Designing a minibinder against a bacterial peroxiredoxin

The target is a bacterial thioredoxin-dependent peroxiredoxin, an enzyme that reduces peroxides. The site combines parts of its helices, strands and loops, with nonpolar side chains lying among charged ones.

Target sequence: MNVNDKAPDFTLQDENGKELSLKDLRGKTVVLYFYPRADTPGCTIEACEFRDTYKKIQKTGVVLLGISPDTPKAQKRFADKFSLPFTLLADAEKKVAEAFGVMKEKNMYGKKVIGVARTTFVIGPDGRLQHIFEKVKPEGHAEEVLAYLKESAKGAA

Starting binder, a helical protein of 86 residues: SFADDMEEMVEILLKYGPKEAVRRMKKVVKRVERLAKKKGSELIENELSYVRKIYRKLRRVYKKVKDPKKAKSKKQDILVEALANN

All the structures and binding effects described here come from computer prediction, and none from an experiment. Each design is made from, and compared with, the best one so far, called the baseline.

What does E81W do in the binder's fourth helix? It is predicted to be severely damaging. Glu81 only grazes target Val113, and with tryptophan the binder cannot be placed reliably. The bulky ring or the lost charge may be responsible, but so faint a contact explains little.

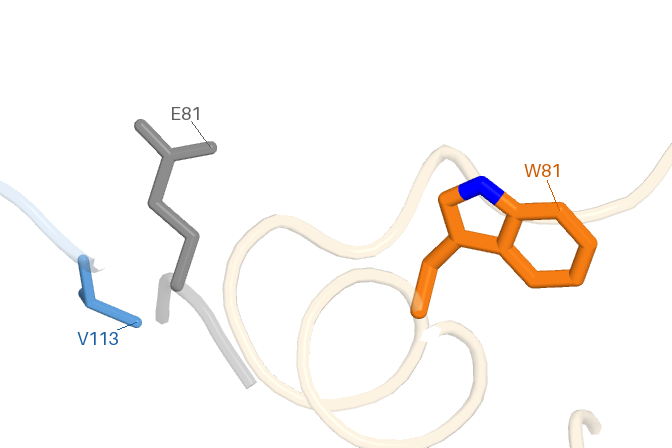
E81W is overlaid on the baseline near target Val113, with the old side chain gray, the new one orange and the target's residues blue. Here and below, any dashes link polar atoms that lie close in one sampled model; the description keeps to bonds found in a majority of the models.

How do L14R and N86D fare together? The design underperforms badly in silico. In the baseline, Leu14 of the first helix rests against target Met108 and Tyr109, while the terminal Asn86 forms a backbone hydrogen bond to target Arg118. No dependable complex emerges for the variant. Arginine plausibly suits that nonpolar patch poorly, though the aspartate could also contribute.

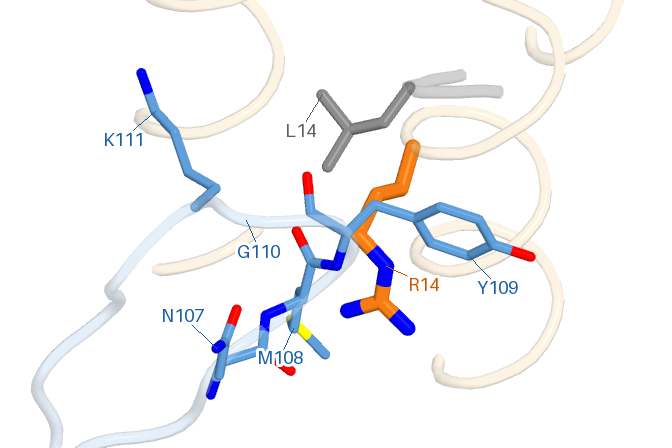
L14R is overlaid on the baseline beside target Met108, Tyr109 and Lys111.

What follows from combining N46E with E81M? The calculation strongly disfavors the pair. Asn46, in the binder's third helix, hydrogen-bonds to target Thr44 and lies against both it and Phe82, whereas binder Glu81 hardly reaches the target. The new binding mode is uncertain. Glutamate is longer, charged and unable to donate a side-chain hydrogen bond, which makes N46E a reasonable but unproven suspect.

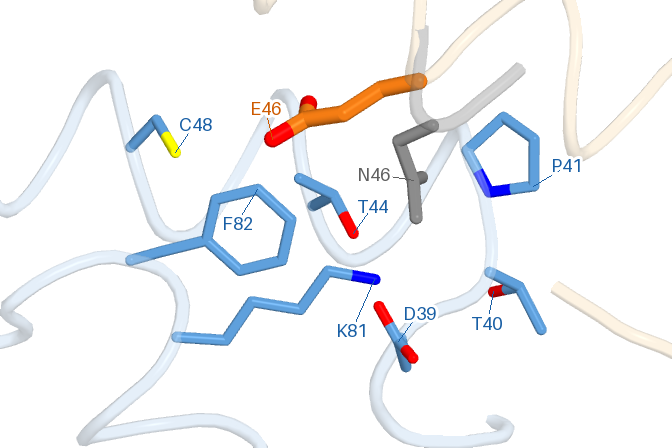
N46E is superimposed on the baseline among target Asp39, Thr44, Lys81 and Phe82.

Does F2I, at the start of the first helix, change the prediction? It is tolerated, coming out about level, and the baseline stays. Isoleucine touches target Pro41 as phenylalanine does, suggesting that this contact needs no aromatic ring. Elsewhere, binder Ala84 gains a backbone hydrogen bond to target Lys106, while binder Asn46 loses its hydrogen bond to Thr44. Binder Leu43 and Glu47 also part from target Ile45 and Pro41, respectively.

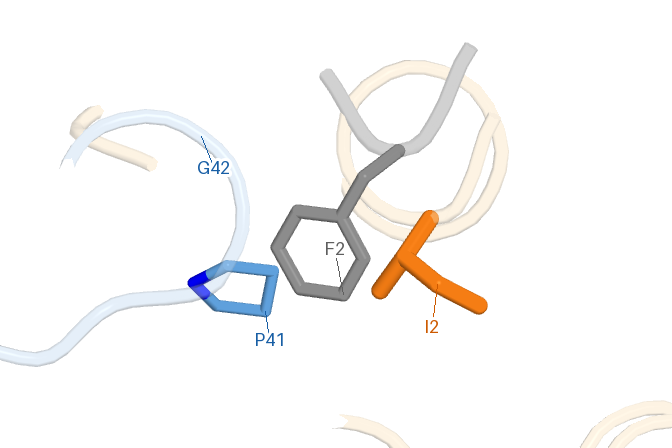
F2I is shown beside target Pro41 and Gly42.

What happens with E42W and D77E? The result is a far poorer predicted binder. Binder Glu42 forms a salt bridge with target Arg51 and touches Phe82, and binder Asp77 pairs with target Lys111. The variant has no trustworthy placement. Tryptophan cannot keep the first bridge, and a longer acid may strain the second, but their effects cannot be separated.

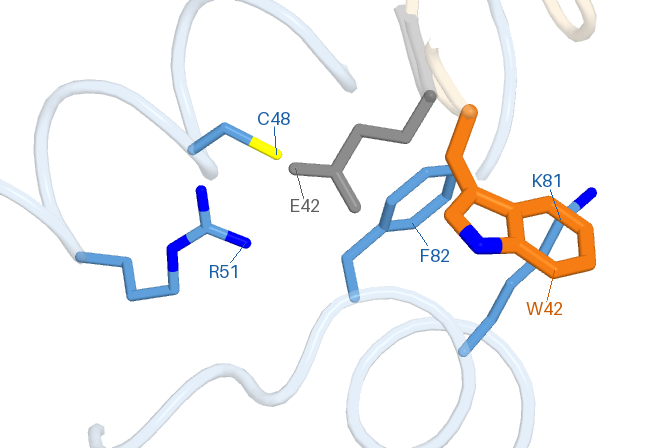
E42W is shown with target Cys48, Arg51, Lys81 and Phe82.

How does a design carrying Y50E and N86R compare? It underperforms by a wide margin in silico. Tyr50, in the third helix, covers target Thr40 and Pro41, and binder Asn86 bonds to target Arg118. With no reliable model of the variant, the reasons are conjecture: glutamate gives up a broad ring surface, and arginine brings positive charge toward the target's arginines.

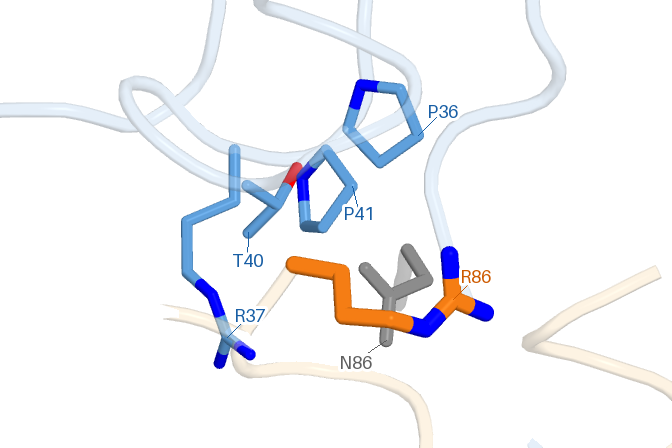
N86R is overlaid on the baseline near target Pro36, Arg37, Thr40 and Pro41.

What about two neutral amides, N46Q and Y50N? These are heavily disfavored by the calculation, which settles on no convincing complex. Glutamine may be too long to reproduce the bond from binder Asn46 to target Thr44, and asparagine offers target Thr40 and Pro41 much less surface than tyrosine. Either replacement could account for the loss.

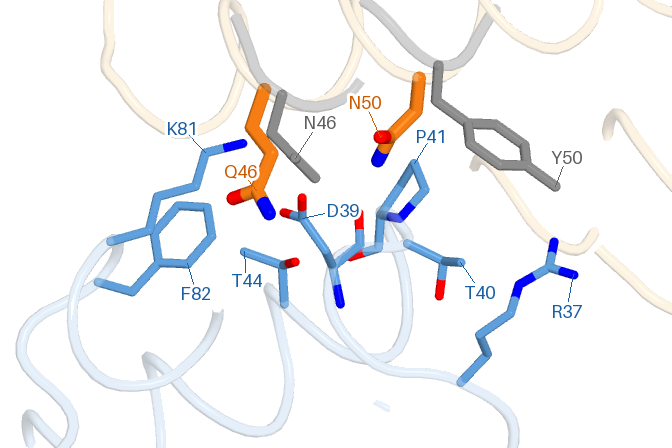
N46Q and Y50N are superimposed on the baseline near target Thr40, Pro41, Thr44 and Phe82.

What is the effect of E11D in the first helix? It is predicted to be very damaging. Glu11 leans on target Tyr109, and with aspartate the binder's position becomes uncertain. Because the charge is unchanged, the likely difference is glutamate's extra methylene, which gives more reach and suits a helix better.

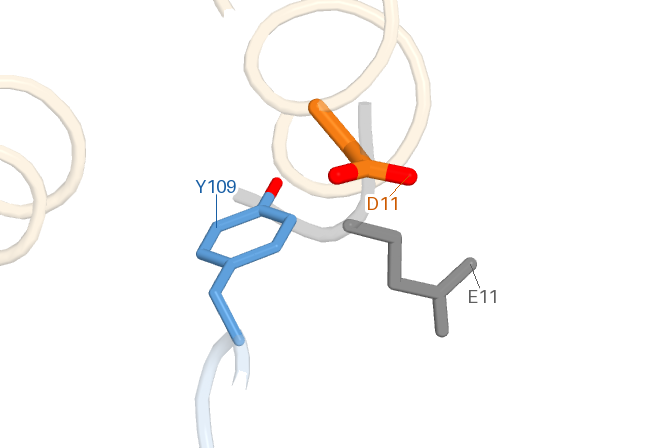
E11D is shown next to target Tyr109.

How does F2Y fare? The calculation finds it about equal to the baseline, so Phe2 is kept. The tyrosine ring still meets target Pro41, although binder Lys15 loses touch with target Tyr109. The added hydroxyl seems to offer nothing useful.

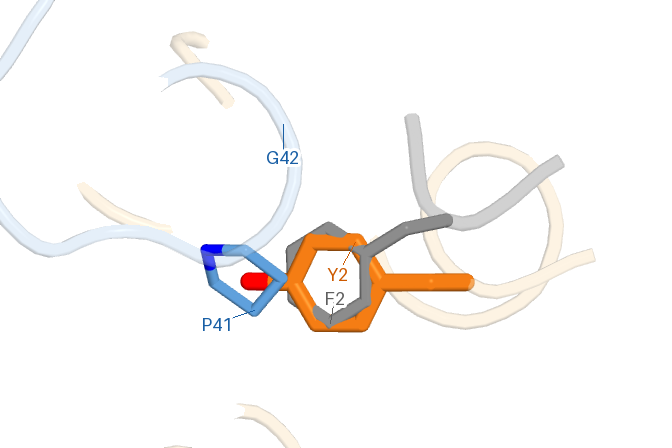
F2Y is shown against target Pro41 and Gly42.

What does S49E do in the third helix? It outperforms the baseline in silico and is carried forward. Ser49 has no consistent partner, whereas the longer glutamate forms a salt bridge with target Lys81. It also approaches the negative charge of target Asp39, but the attraction apparently outweighs that repulsion.

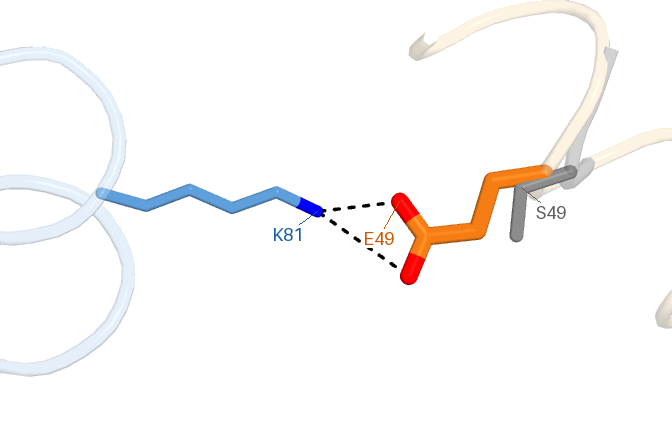
S49E is shown with target Lys81.

What comes of enlarging two nonpolar residues with V10I and L43F? This design is a much poorer predicted binder. Binder Val10 touches target Met108 and Tyr109, but isoleucine keeps only Tyr109. Binder Leu43 fits against target Thr44, Ile45 and Cys48, but phenylalanine misses Thr44. In the fourth helix, Gln76 replaces Asp77 in packing against target Lys111, and Glu81 gains a salt bridge with target Arg37. The added bulk at one or both positions seems to disturb the fit.

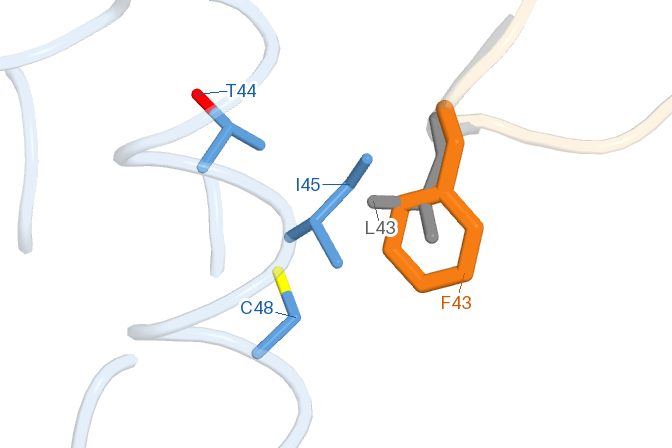
L43F is shown among target Thr44, Ile45 and Cys48.

How does the charge reversal E42K turn out? It is disfavored by the calculation. The salt bridge from Glu42 to target Arg51 disappears, and the lysine instead hydrogen-bonds to the backbone of target Lys81 and touches Phe82. Binder Glu11 also gains a hydrogen bond to target Tyr109. These additions apparently fall short of replacing the charge pair.

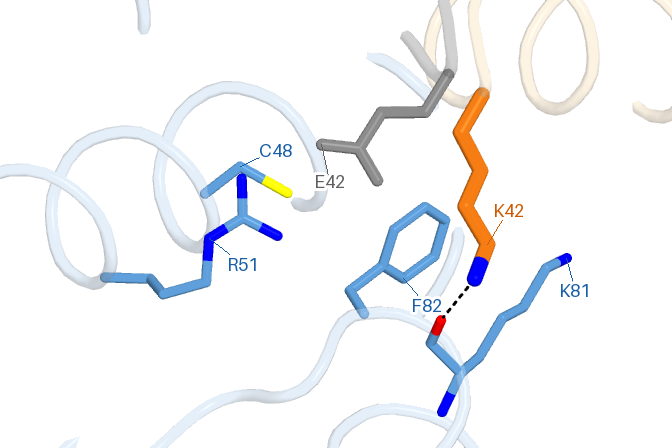
E42K is shown near target Arg51, Lys81 and Phe82.

What happens with F2N? It underperforms sharply in silico. In this baseline Phe2 lies against target Pro41 and Ile45, while the asparagine variant cannot be positioned with confidence. Since isoleucine and tyrosine are tolerated in the earlier baseline, the position seems to need a sizeable, mostly nonpolar side chain.

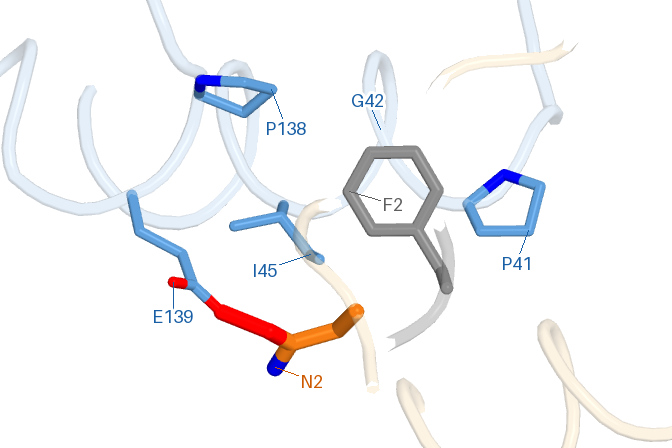
F2N is shown near target Pro41, Gly42 and Ile45.

What does Y50Q do on its own? It is predicted to be highly damaging. The ring that covers target Thr40 and Pro41 is gone, and no credible complex remains. Aromatic rings stack well on proline, and a flexible amide is probably a poor substitute. The same loss could explain the designs containing Y50E and Y50N.

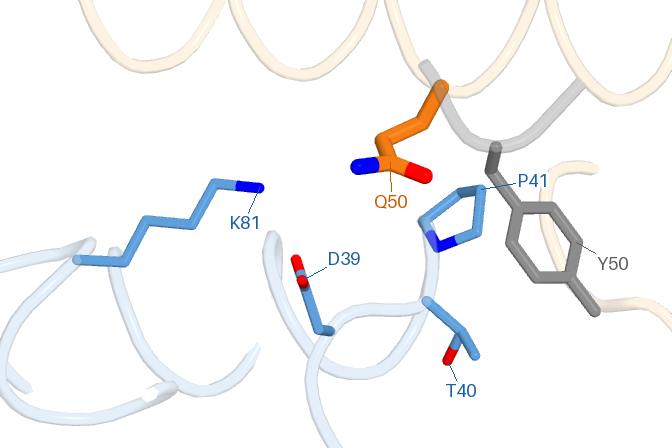
Y50Q is shown with target Asp39, Thr40, Pro41 and Lys81.

How do K15E and N85D compare with the baseline? The pair is predicted to be advantageous, and both are carried forward. Binder position 15 has no lasting target contact before or after. Asn85, ending the fourth helix, only brushes the target around Arg37 and Val113, whereas aspartate packs against Arg37, forms a salt bridge with it and makes a backbone hydrogen bond to target Thr40. Binder Gln76 also bonds to the backbone of target Tyr109 and takes over packing on Lys111 from binder Asp77. The contacts point toward N85D, but neither replacement is tested alone.

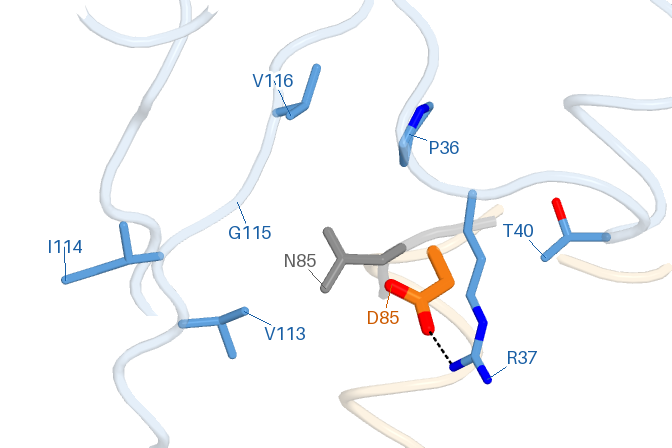
N85D is shown among target Pro36, Arg37, Thr40 and Val113.

What do M9L and M25A do in the first and second helices? They give a far poorer predicted binder and are discarded. Neither position steadily touches the target before or after, yet target Lys111 loses its hydrogen bond with binder Ser73 and its packing with binder Gln76. Direct contacts do not explain this, though altered packing within the binder might.

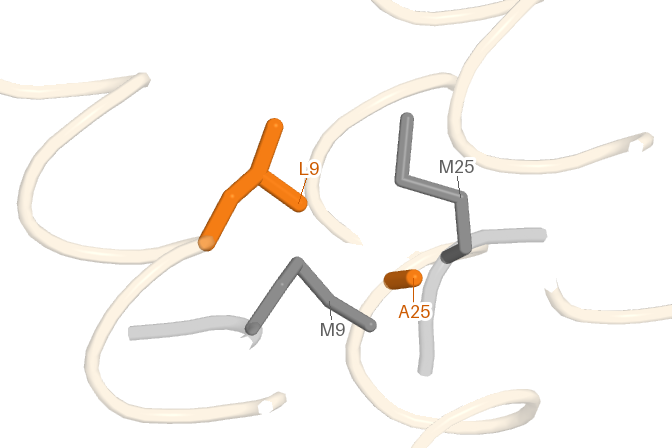
M9L and M25A are shown with no target residue close enough to draw.

The best design carries K15E, S49E and N85D. It far outperforms the starting binder in silico, and its interface is predicted with confidence.

Final sequence: SFADDMEEMVEILLEYGPKEAVRRMKKVVKRVERLAKKKGSELIENELEYVRKIYRKLRRVYKKVKDPKKAKSKKQDILVEALADN

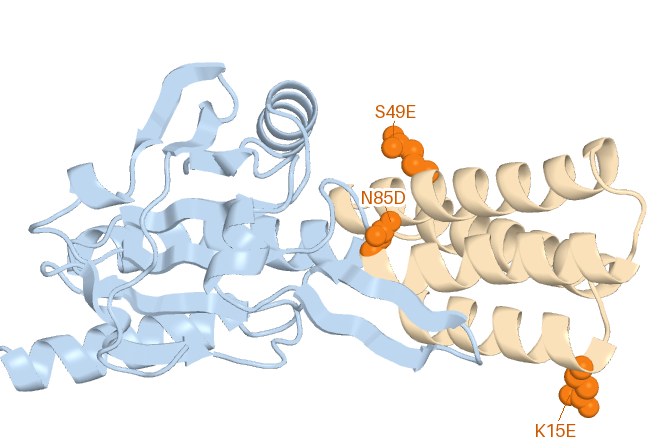
The final complex is shown with the target pale blue, the binder pale orange and the side chains that differ from the start as orange spheres.

Against this target, the predictions favor nonpolar cover around target Pro41 and Ile45: a sizeable hydrophobic residue at binder position 2, tyrosine at 50 and leucine at 43. Beside them, binder Asn46 supplies a short amide for hydrogen bonding to target Thr44. On target Met108 and Tyr109, the final model places binder Val10, Leu14, Val80 and Leu83. Support for positions 10, 14, 43 and 46 comes from contacts and paired replacements, and for 80 and 83 from contacts alone.

Around these patches, the predictions favor acids facing the target's basic residues: binder Glu42 with Arg51, Glu49 with Lys81, Asp77 with Lys111, and Glu81 and Asp85 with Arg37. They disfavor polar amides at binder positions 2 and 50, lysine at 42, a shorter acid at 11 and tryptophan at 81. They also argue against enlarging positions 10 and 43 together, or assuming that residues away from the interface can be replaced freely.